# Fitting a nanobody to a helical face of a thioredoxin-like protein

How does a binder grip a surface where greasy side chains lie among polar ones? This site on a thiol-disulfide isomerase, or thioredoxin, is mostly helical and mixes methionine and aromatic rings with serine and histidine. A nanobody must cover the nonpolar parts without leaving buried polar groups unpaired.

Target sequence: MQEISNEIYEKDRYLLYIYTPFCGTCSLARSMLDKIESVHQQDIFYEMNASINPTFMQDYKIESVPCLLIKENGEIKDKVYAFRSIGNIYSYLMEYKPELFAKS

Starting nanobody: EVQLVESGGGLVQPGRSLTLSCAASGFTFSNSIMGWYRQAPGKQRELVAVIILKYTYYADSVKGRFTISRDNAKNSIYLQMNSLRPEDTALYYCAARDLDTMRDYWGQGTQVTVSS

Backbone model:
């Protein structure tokens, strides 16, 4: 994952993993995302430490961490707080990053 | 041993319908991504349809004509192909990603030929 901060405001499309240090549920969520990125051998998600980005958390009304924030065409499409499983994360990727499935 | 066995291919006339089947074994089918890919001669393999849980995704070229479905009790997926066109002519592959192991598997393919 690629760490990001103020540059995220300039982007019209992303999948953003929002976390804090020392968060047990964040660690489980991260392990799911890391497995996905490892299989595809590419960065799919940006990551942001909520503790040092309070303005972003307030501006986008992020209520808790971990959060997967999904933006498409300049609009926030989803705020995912319940990651649940790798399969559930892939259901979002089918909609918002379908190019991951274009090649085996 | 993982096996994916496609069936249902054949020669059909334009505008007709065909159903492909893929029987899977050797992995936890209910915790997998399943899909159909196709490859025409001299072209790159392309996505046709993919299914995980209750969610489906289709390539633009087949939207509204093709339907993927999944039967976890039979460890099978299906591809209903309606309004077939000559450009649908290809070798159709069943593919799986086992979400327990994150490994990918491919069938040998079934040929679909759409010709007058």
């Amino acid at each position: 994952m690629q760490e990001i901060s103020n540059e995220i405001y300039e982007k019209d499309r992303y999948l953003l993993y929002i976390y804090t240090p020392f968060c047990g549920t964040c660690s489980l969520a991260r392990s799911m995302l890391d497995k996905i990125e490892s299989v595809h051998q590419q960065d799919i998600f940006y990551e942001m430490n909520a503790s040092i980005n309070p303005t972003f958390m307030q501006d986008y009304k992020i209520e808790s961490v971990p959060c997967l924030l999904i933006k498409e065409n300049g609009e926030i499409k989803d705020k995912v707080y319940a990651f649940r499983s790798i399969g559930n994360i892939y259901s979002y990727l089918m909609e918002y990053k379908p190019e991951l499935f274009a090649k085996s | 041993e993982v096996q994916l066995v496609e069936s249902g291919g054949g020669l059909v006339q334009p505008g007709r319908s065909l159903t492909l089947s893929c029987a899977a074994s050797g992995f936890t089918f209910s915790n997998s991504i399943m899909g159909w890919y196709r490859q025409a001669p001299g072209k790159q393999r392309e996505l046709v349809a993919v299914i995980i849980l209750k969610y489906t995704y289709y390539a633009d070229s087949v939207k509204g004509r093709f339907t993927i479905s999944r039967d976890n009790a039979k460890n099978s997926i299906y591809l209903q192909m309606n309004s077939l066109r000559p450009e649908d002519t290809a070798l159709y592959y069943c593919a799986a990603r086992d979400l327990d192991t994150m490994r990918d598997y491919w069938g040998q393919g079934t040929q679909v030929t759409v010709s007058s």

All structures and binding effects here come from computation, not measurement. Residues are numbered sequentially along each chain, not by an antibody scheme. Mutations are always in the binder, and each mutant is compared with the parent sequence, the best design up to that point.

## 1. Ile52→Pro and Leu99→Ile

Do Ile52→Pro in CDR2 and Leu99→Ile in CDR3 help, hurt or make no difference?

Result: They hurt predicted binding badly. In the parent sequence, Ile52 rests against the target's Gly87, Ser91 and Met94, and Leu99 against its Tyr90. The mutant cannot be placed reliably. Proline may distort CDR2, but either mutation could be responsible.

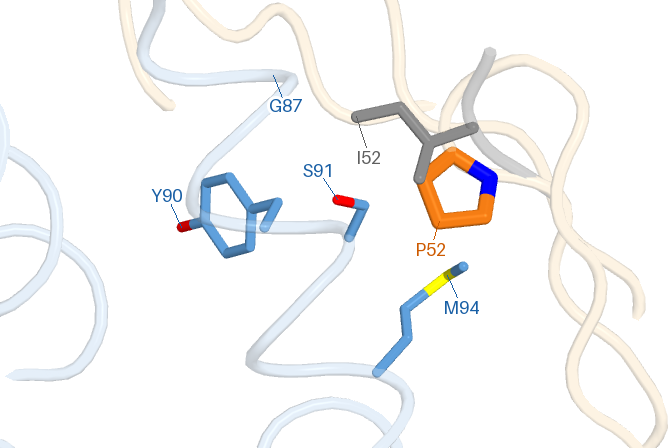
Ile52→Pro overlaid on the parent's pose, with the old side chain gray, the new one orange, and target Gly87, Tyr90, Ser91 and Met94 blue. Here and below, any dashes link polar atoms that lie close in one sampled model; the discussion ignores those that don't recur across predictions.

## 2. Val50→Trp and Arg97→Lys

Is the mutant with Val50→Trp and Arg97→Lys better than the parent sequence, worse or the same?

Result: Far worse, by prediction. Val50 in CDR2 touches target Met94, while Arg97 in CDR3 hydrogen-bonds to target His40 and Tyr90. No convincing complex emerges for the mutant. Tryptophan may be too bulky, and lysine may not reproduce arginine's spread of hydrogen bonds.

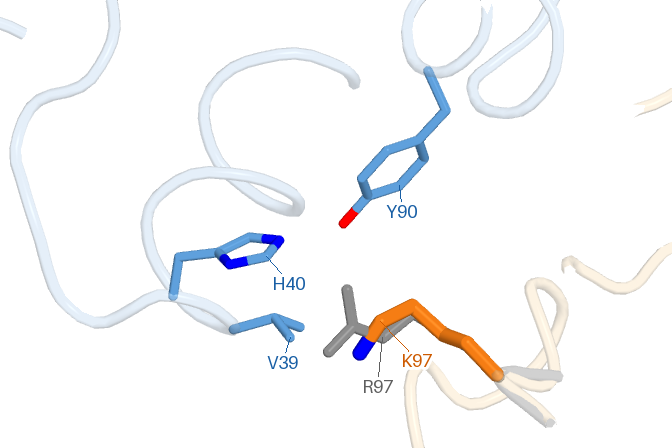
Arg97→Lys overlaid on the parent's pose, near target Val39, His40 and Tyr90.

## 3. Val50→Ile and Leu99→Tyr

How would Val50→Ile with Leu99→Tyr change engagement with the target?

Result: The pair greatly weakens modelled engagement. The original residues meet target Met94 and Tyr90, respectively, but the mutant's placement is uncertain. Both side chains grow, so crowding at either position is plausible.

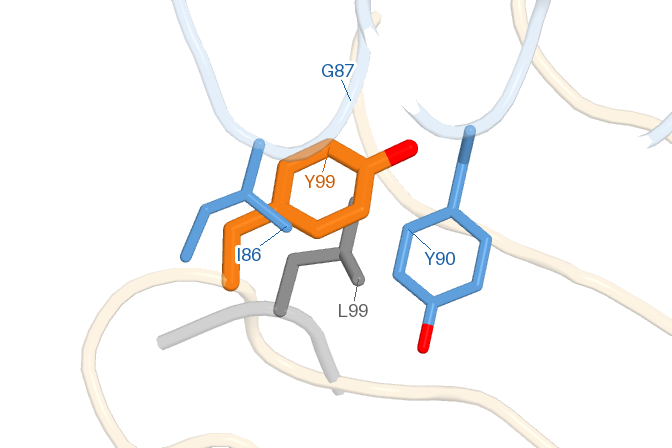
Leu99→Tyr beside target Ile86, Gly87 and Tyr90.

## 4. Tyr55→Val

Is Tyr55→Val in CDR2 helpful, harmful or neutral?

Result: Helpful, in the prediction. Tyrosine touches target Ser91; valine keeps that contact and also meets Met94. A compact, branched side chain seems to settle against this helix more readily than a long ring. This mutant becomes the parent sequence.

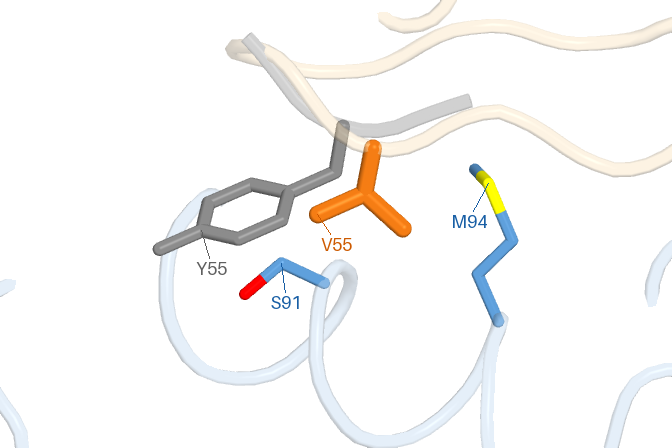
Tyr55→Val beside target Ser91 and Met94.

## 5. Val50→Ala and Val55→Thr

With Val50→Ala and Val55→Thr, is binding expected to be better, worse or the same?

Result: It is expected to be better. Ala50 keeps target Met94 but gives up Phe101, while Thr55, shaped like valine but bearing a hydroxyl, retains target Ser91 and Met94. Elsewhere, binder Met102 gains target Lys35 and binder Ile33 loses Phe101. These shifts do not clearly explain the gain. Both mutations carry forward.

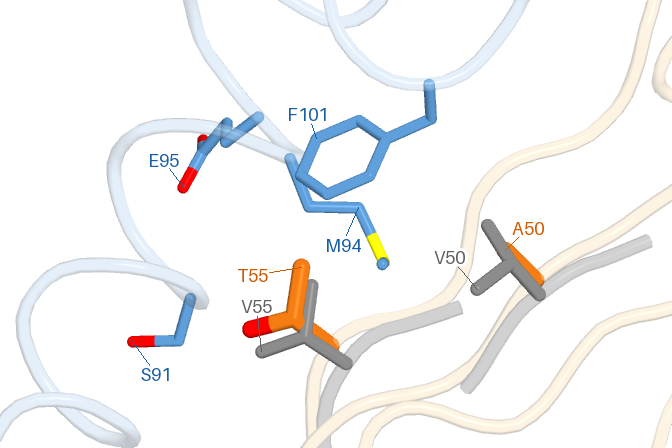
Val55→Thr and Val50→Ala with target Ser91, Met94, Glu95 and Phe101.

## 6. Ala50→Val

What does the reversal Ala50→Val do to engagement?

Result: It weakens predicted engagement. Valine reaches target Phe101 again, alongside Met94, but binder Met102 loses target Lys35. Alanine is preferred in this background, perhaps because it lets the whole nanobody sit differently. An added local contact need not improve the interface.

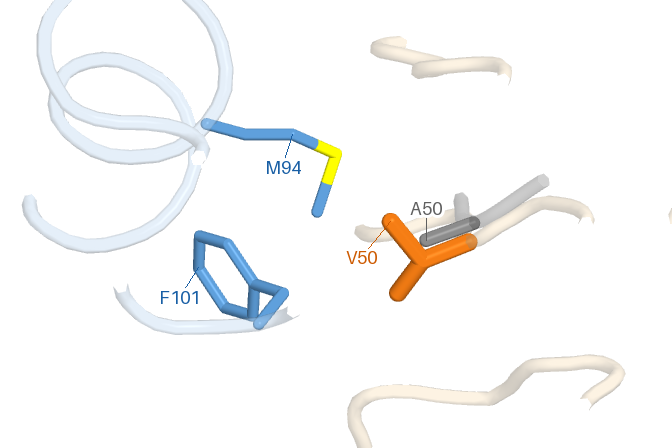
Ala50→Val beside target Met94 and Phe101.

## 7. Leu99→Val

Does Leu99→Val help, hurt or change nothing?

Result: It hurts computed binding. Valine still touches target Tyr90, but binder Ile52 parts from target Gly87 and Tyr90. Shortening this CDR3 side chain appears to disturb how CDR2 sits on the same helix.

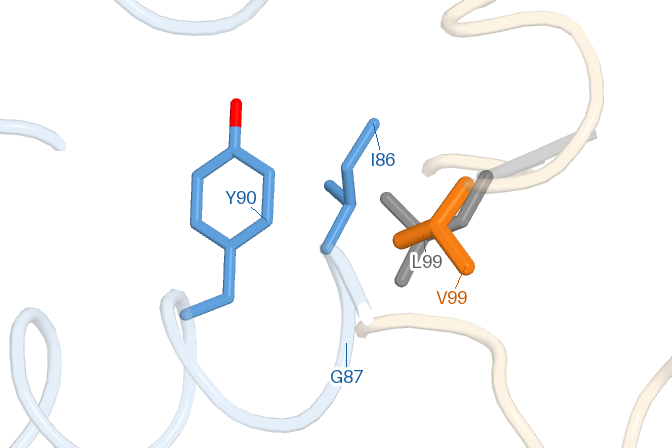
Leu99→Val beside target Ile86, Gly87 and Tyr90.

## 8. Ile33→Leu and Thr55→Val

Is the Ile33→Leu, Thr55→Val mutant better, worse or the same?

Result: Worse, as modelled. Position 33 in CDR1 trades target Tyr90 for Phe101, while position 55 stays on target Ser91 and Met94. The cost could lie in leaving Tyr90 or in removing threonine's hydroxyl.

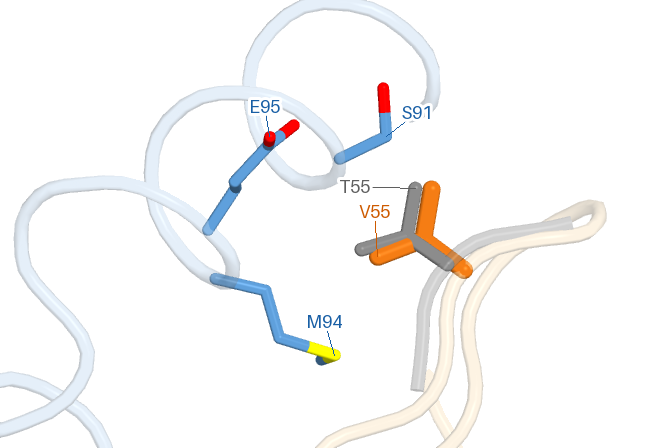
Thr55→Val beside target Ser91, Met94 and Glu95.

## 9. Ile33→Leu, Ala50→Val and Ile52→Val

How do Ile33→Leu, Ala50→Val and Ile52→Val together affect engagement?

Result: They strengthen predicted engagement, and all three enter the parent sequence. Leu33 and Val50 each add target Phe101 while keeping Tyr90 and Met94, respectively. Val52 preserves isoleucine's contacts with target Gly87, Tyr90, Ser91 and Met94. Binder Leu53 now reaches Gly87, and binder Arg97 lies against target Val39 and Tyr90.

Leu33 and Val50 each appear in an earlier, poorer mutant. Trimming position 52 may make room for them, although no mutant isolates that change.

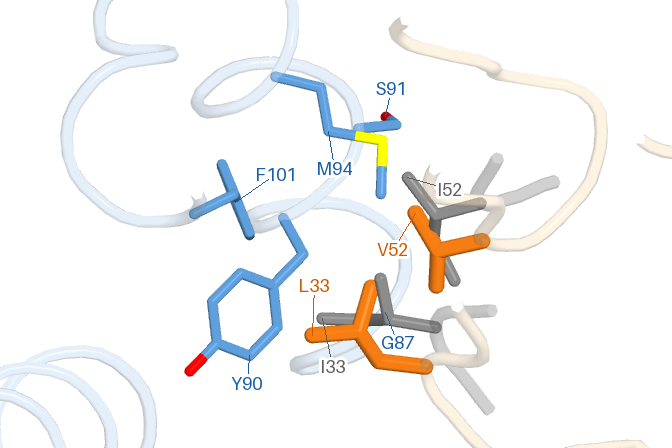
Ile52→Val and Ile33→Leu with target Gly87, Tyr90, Ser91, Met94 and Phe101.

## 10. Arg97→Trp, Leu99→Ile and Met102→Trp

Are Arg97→Trp, Leu99→Ile and Met102→Trp collectively helpful, harmful or neutral?

Result: Very harmful to computed binding. In the parent sequence, these CDR3 residues cover target Lys35, Ile36, Val39, Ile86 and Tyr90 and supply hydrogen bonds to His40 and Tyr90. The mutant has no dependable bound arrangement. Rigid indole rings may fit poorly where flexible side chains lie.

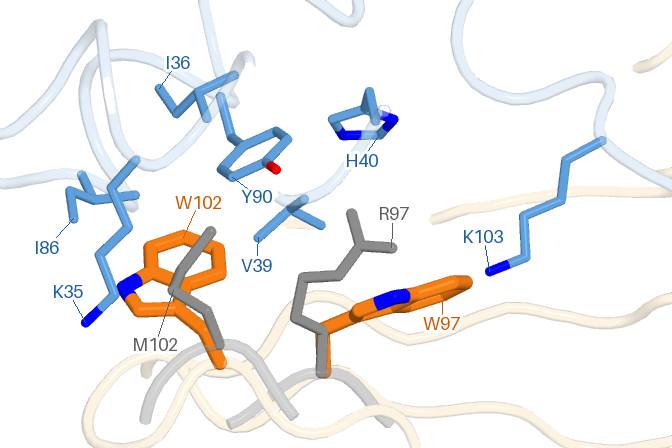
Met102→Trp and Arg97→Trp among target Lys35, Ile36, Val39, His40, Ile86 and Tyr90.

## 11. Ile51→Met, Tyr57→Leu and Arg97→His

Does a mutant with Ile51→Met, Tyr57→Leu and Arg97→His fare better, worse or the same?

Result: Far worse in the prediction, with its position on the target unresolved. In the parent's CDR2, Ile51 only grazes target Met94, whereas Tyr57 covers Met94 and Pro98. Losing that ring could matter, as could histidine's shorter reach toward target His40 and Tyr90.

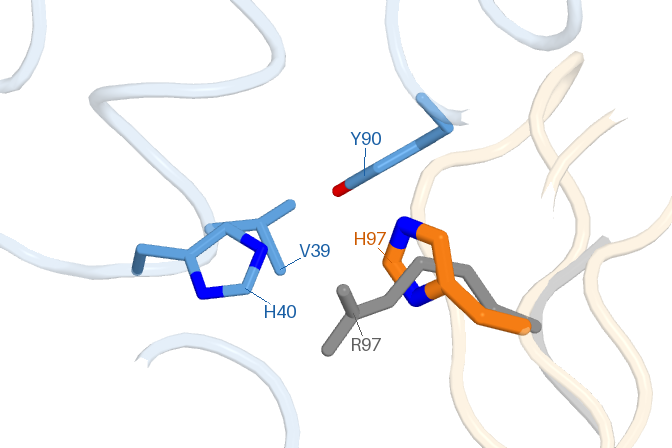
Arg97→His overlaid on the parent's pose, near target Val39, His40 and Tyr90.

## 12. Tyr57→Arg and Arg97→Gln

How would Tyr57→Arg and Arg97→Gln alter engagement?

Result: They weaken modelled engagement. Arg57 keeps target Met94 and Pro98 and adds a hydrogen bond to the Met94 backbone. Gln97 still hydrogen-bonds to target Tyr90, but loses the bond to His40 and the packing against Val39 and Tyr90. Those losses may outweigh the new bond.

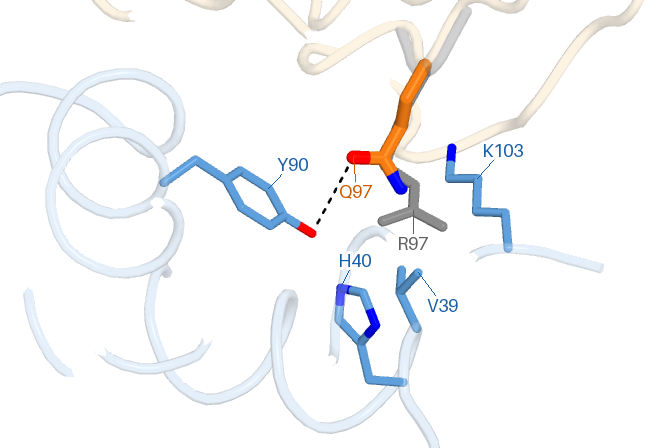
Arg97→Gln beside target Val39, His40, Tyr90 and Lys103.

## 13. Leu99→Asp

Does Leu99→Asp help, hurt or leave things as they are?

Result: It hurts predicted binding severely. Leucine's packing against target Ile86 and Tyr90 gives way to a hydrogen bond with the Gly87 backbone. Binder Val50, Leu53 and Tyr57 also lose target Phe101, Gly87 and Met94, respectively. The bond probably cannot repay the cost of putting a charge on a nonpolar patch.

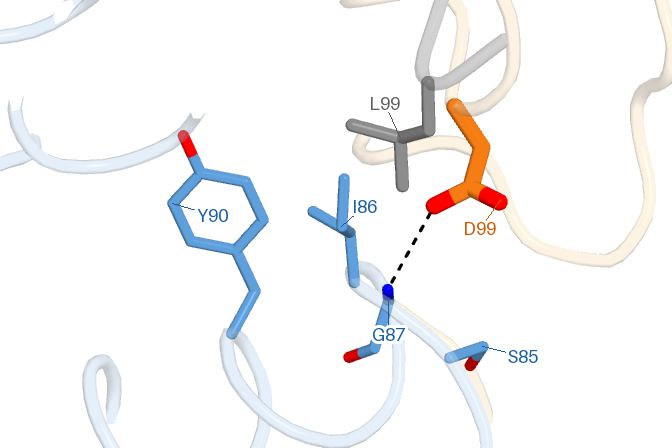
Leu99→Asp beside target Ser85, Ile86, Gly87 and Tyr90.

## 14. Met102→Asp

Is Met102→Asp better than the parent sequence, worse or the same?

Result: Far worse, as computed, with no trustworthy bound structure. Methionine lies among target Lys35, Ile36, Val39, Ile86 and Tyr90. Short, charged aspartate presumably cannot fill this largely hydrophobic space, even with a lysine nearby.

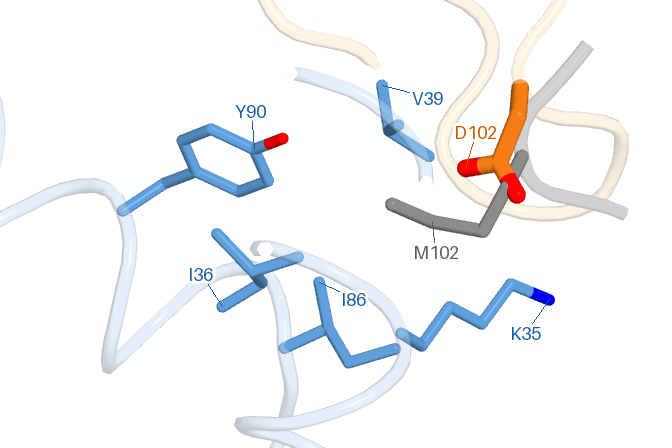
Met102→Asp among target Lys35, Ile36, Val39, Ile86 and Tyr90.

## 15. Val50→Leu

What happens to engagement with Val50→Leu?

Result: Predicted engagement is about unchanged. Leucine touches target Met94 and Phe101 just as valine does, suggesting room for a slightly larger aliphatic group but no reward for it. The parent sequence keeps valine.

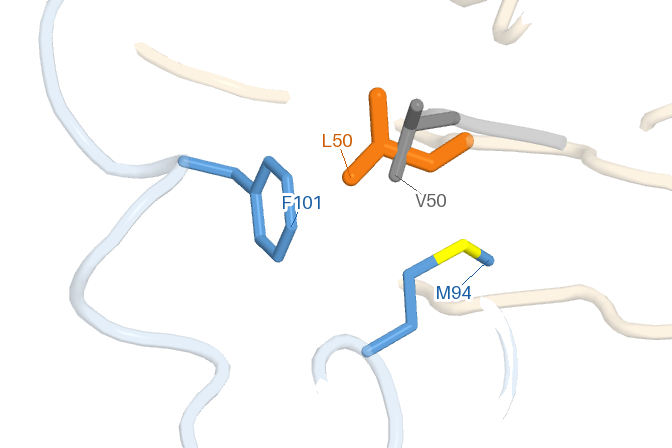
Val50→Leu beside target Met94 and Phe101.

## 16. Leu99→Asn

Is Leu99→Asn helpful, harmful or neutral?

Result: Very harmful, by prediction. Leucine leans on target Ile86 and Tyr90, whereas the mutant cannot be positioned with confidence. Asparagine is similar in size and uncharged, so polarity alone seems enough to spoil this contact.

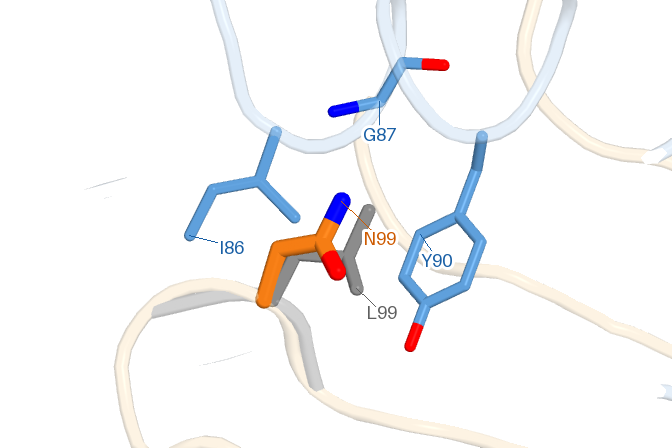
Leu99→Asn overlaid on the parent's pose, near target Ile86, Gly87 and Tyr90.

## What does this target want from a binder?

The best design is mutant 9: EVQLVESGGGLVQPGRSLTLSCAASGFTFSNSLMGWYRQAPGKQRELVAVIVLKTTYYADSVKGRFTISRDNAKNSIYLQMNSLRPEDTALYYCAARDLDTMRDYWGQGTQVTVSS

It differs from the start by Ile33→Leu, Ile52→Val and Tyr55→Thr, and is predicted to bind far better, through a confidently modelled interface.

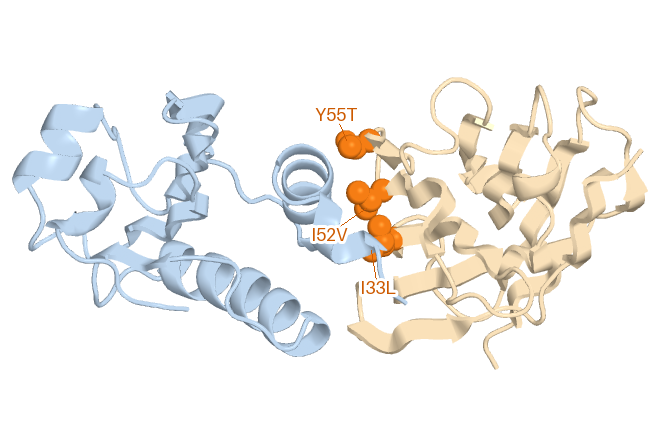
The final complex, with the target pale blue, the binder pale orange and side chains that differ from the start as orange spheres.

The predictions favor nonpolar cover around target Tyr90, Met94 and Phe101. In the binder's CDR3, that means leucine at 99, flexible methionine at 102, and arginine at 97 to combine packing with hydrogen bonds to target His40 and Tyr90.

In CDR1 and CDR2, they favor Leu33, Val50 and Val52 as a set, with leucine tolerated at 50, a compact residue such as threonine at 55, and Tyr57 retained over target Met94 and Pro98. Binder framework residues Tyr37, Arg45, Leu47 and Trp106, never varied, meet the target's C-terminal end.

The clearest things to avoid are aspartate or asparagine at 99 and aspartate at 102, while shortening 99 to valine costs less. Replacing Arg97, adding tryptophans or placing proline at 52 also fares poorly in the predictions, although each appears only alongside other mutations.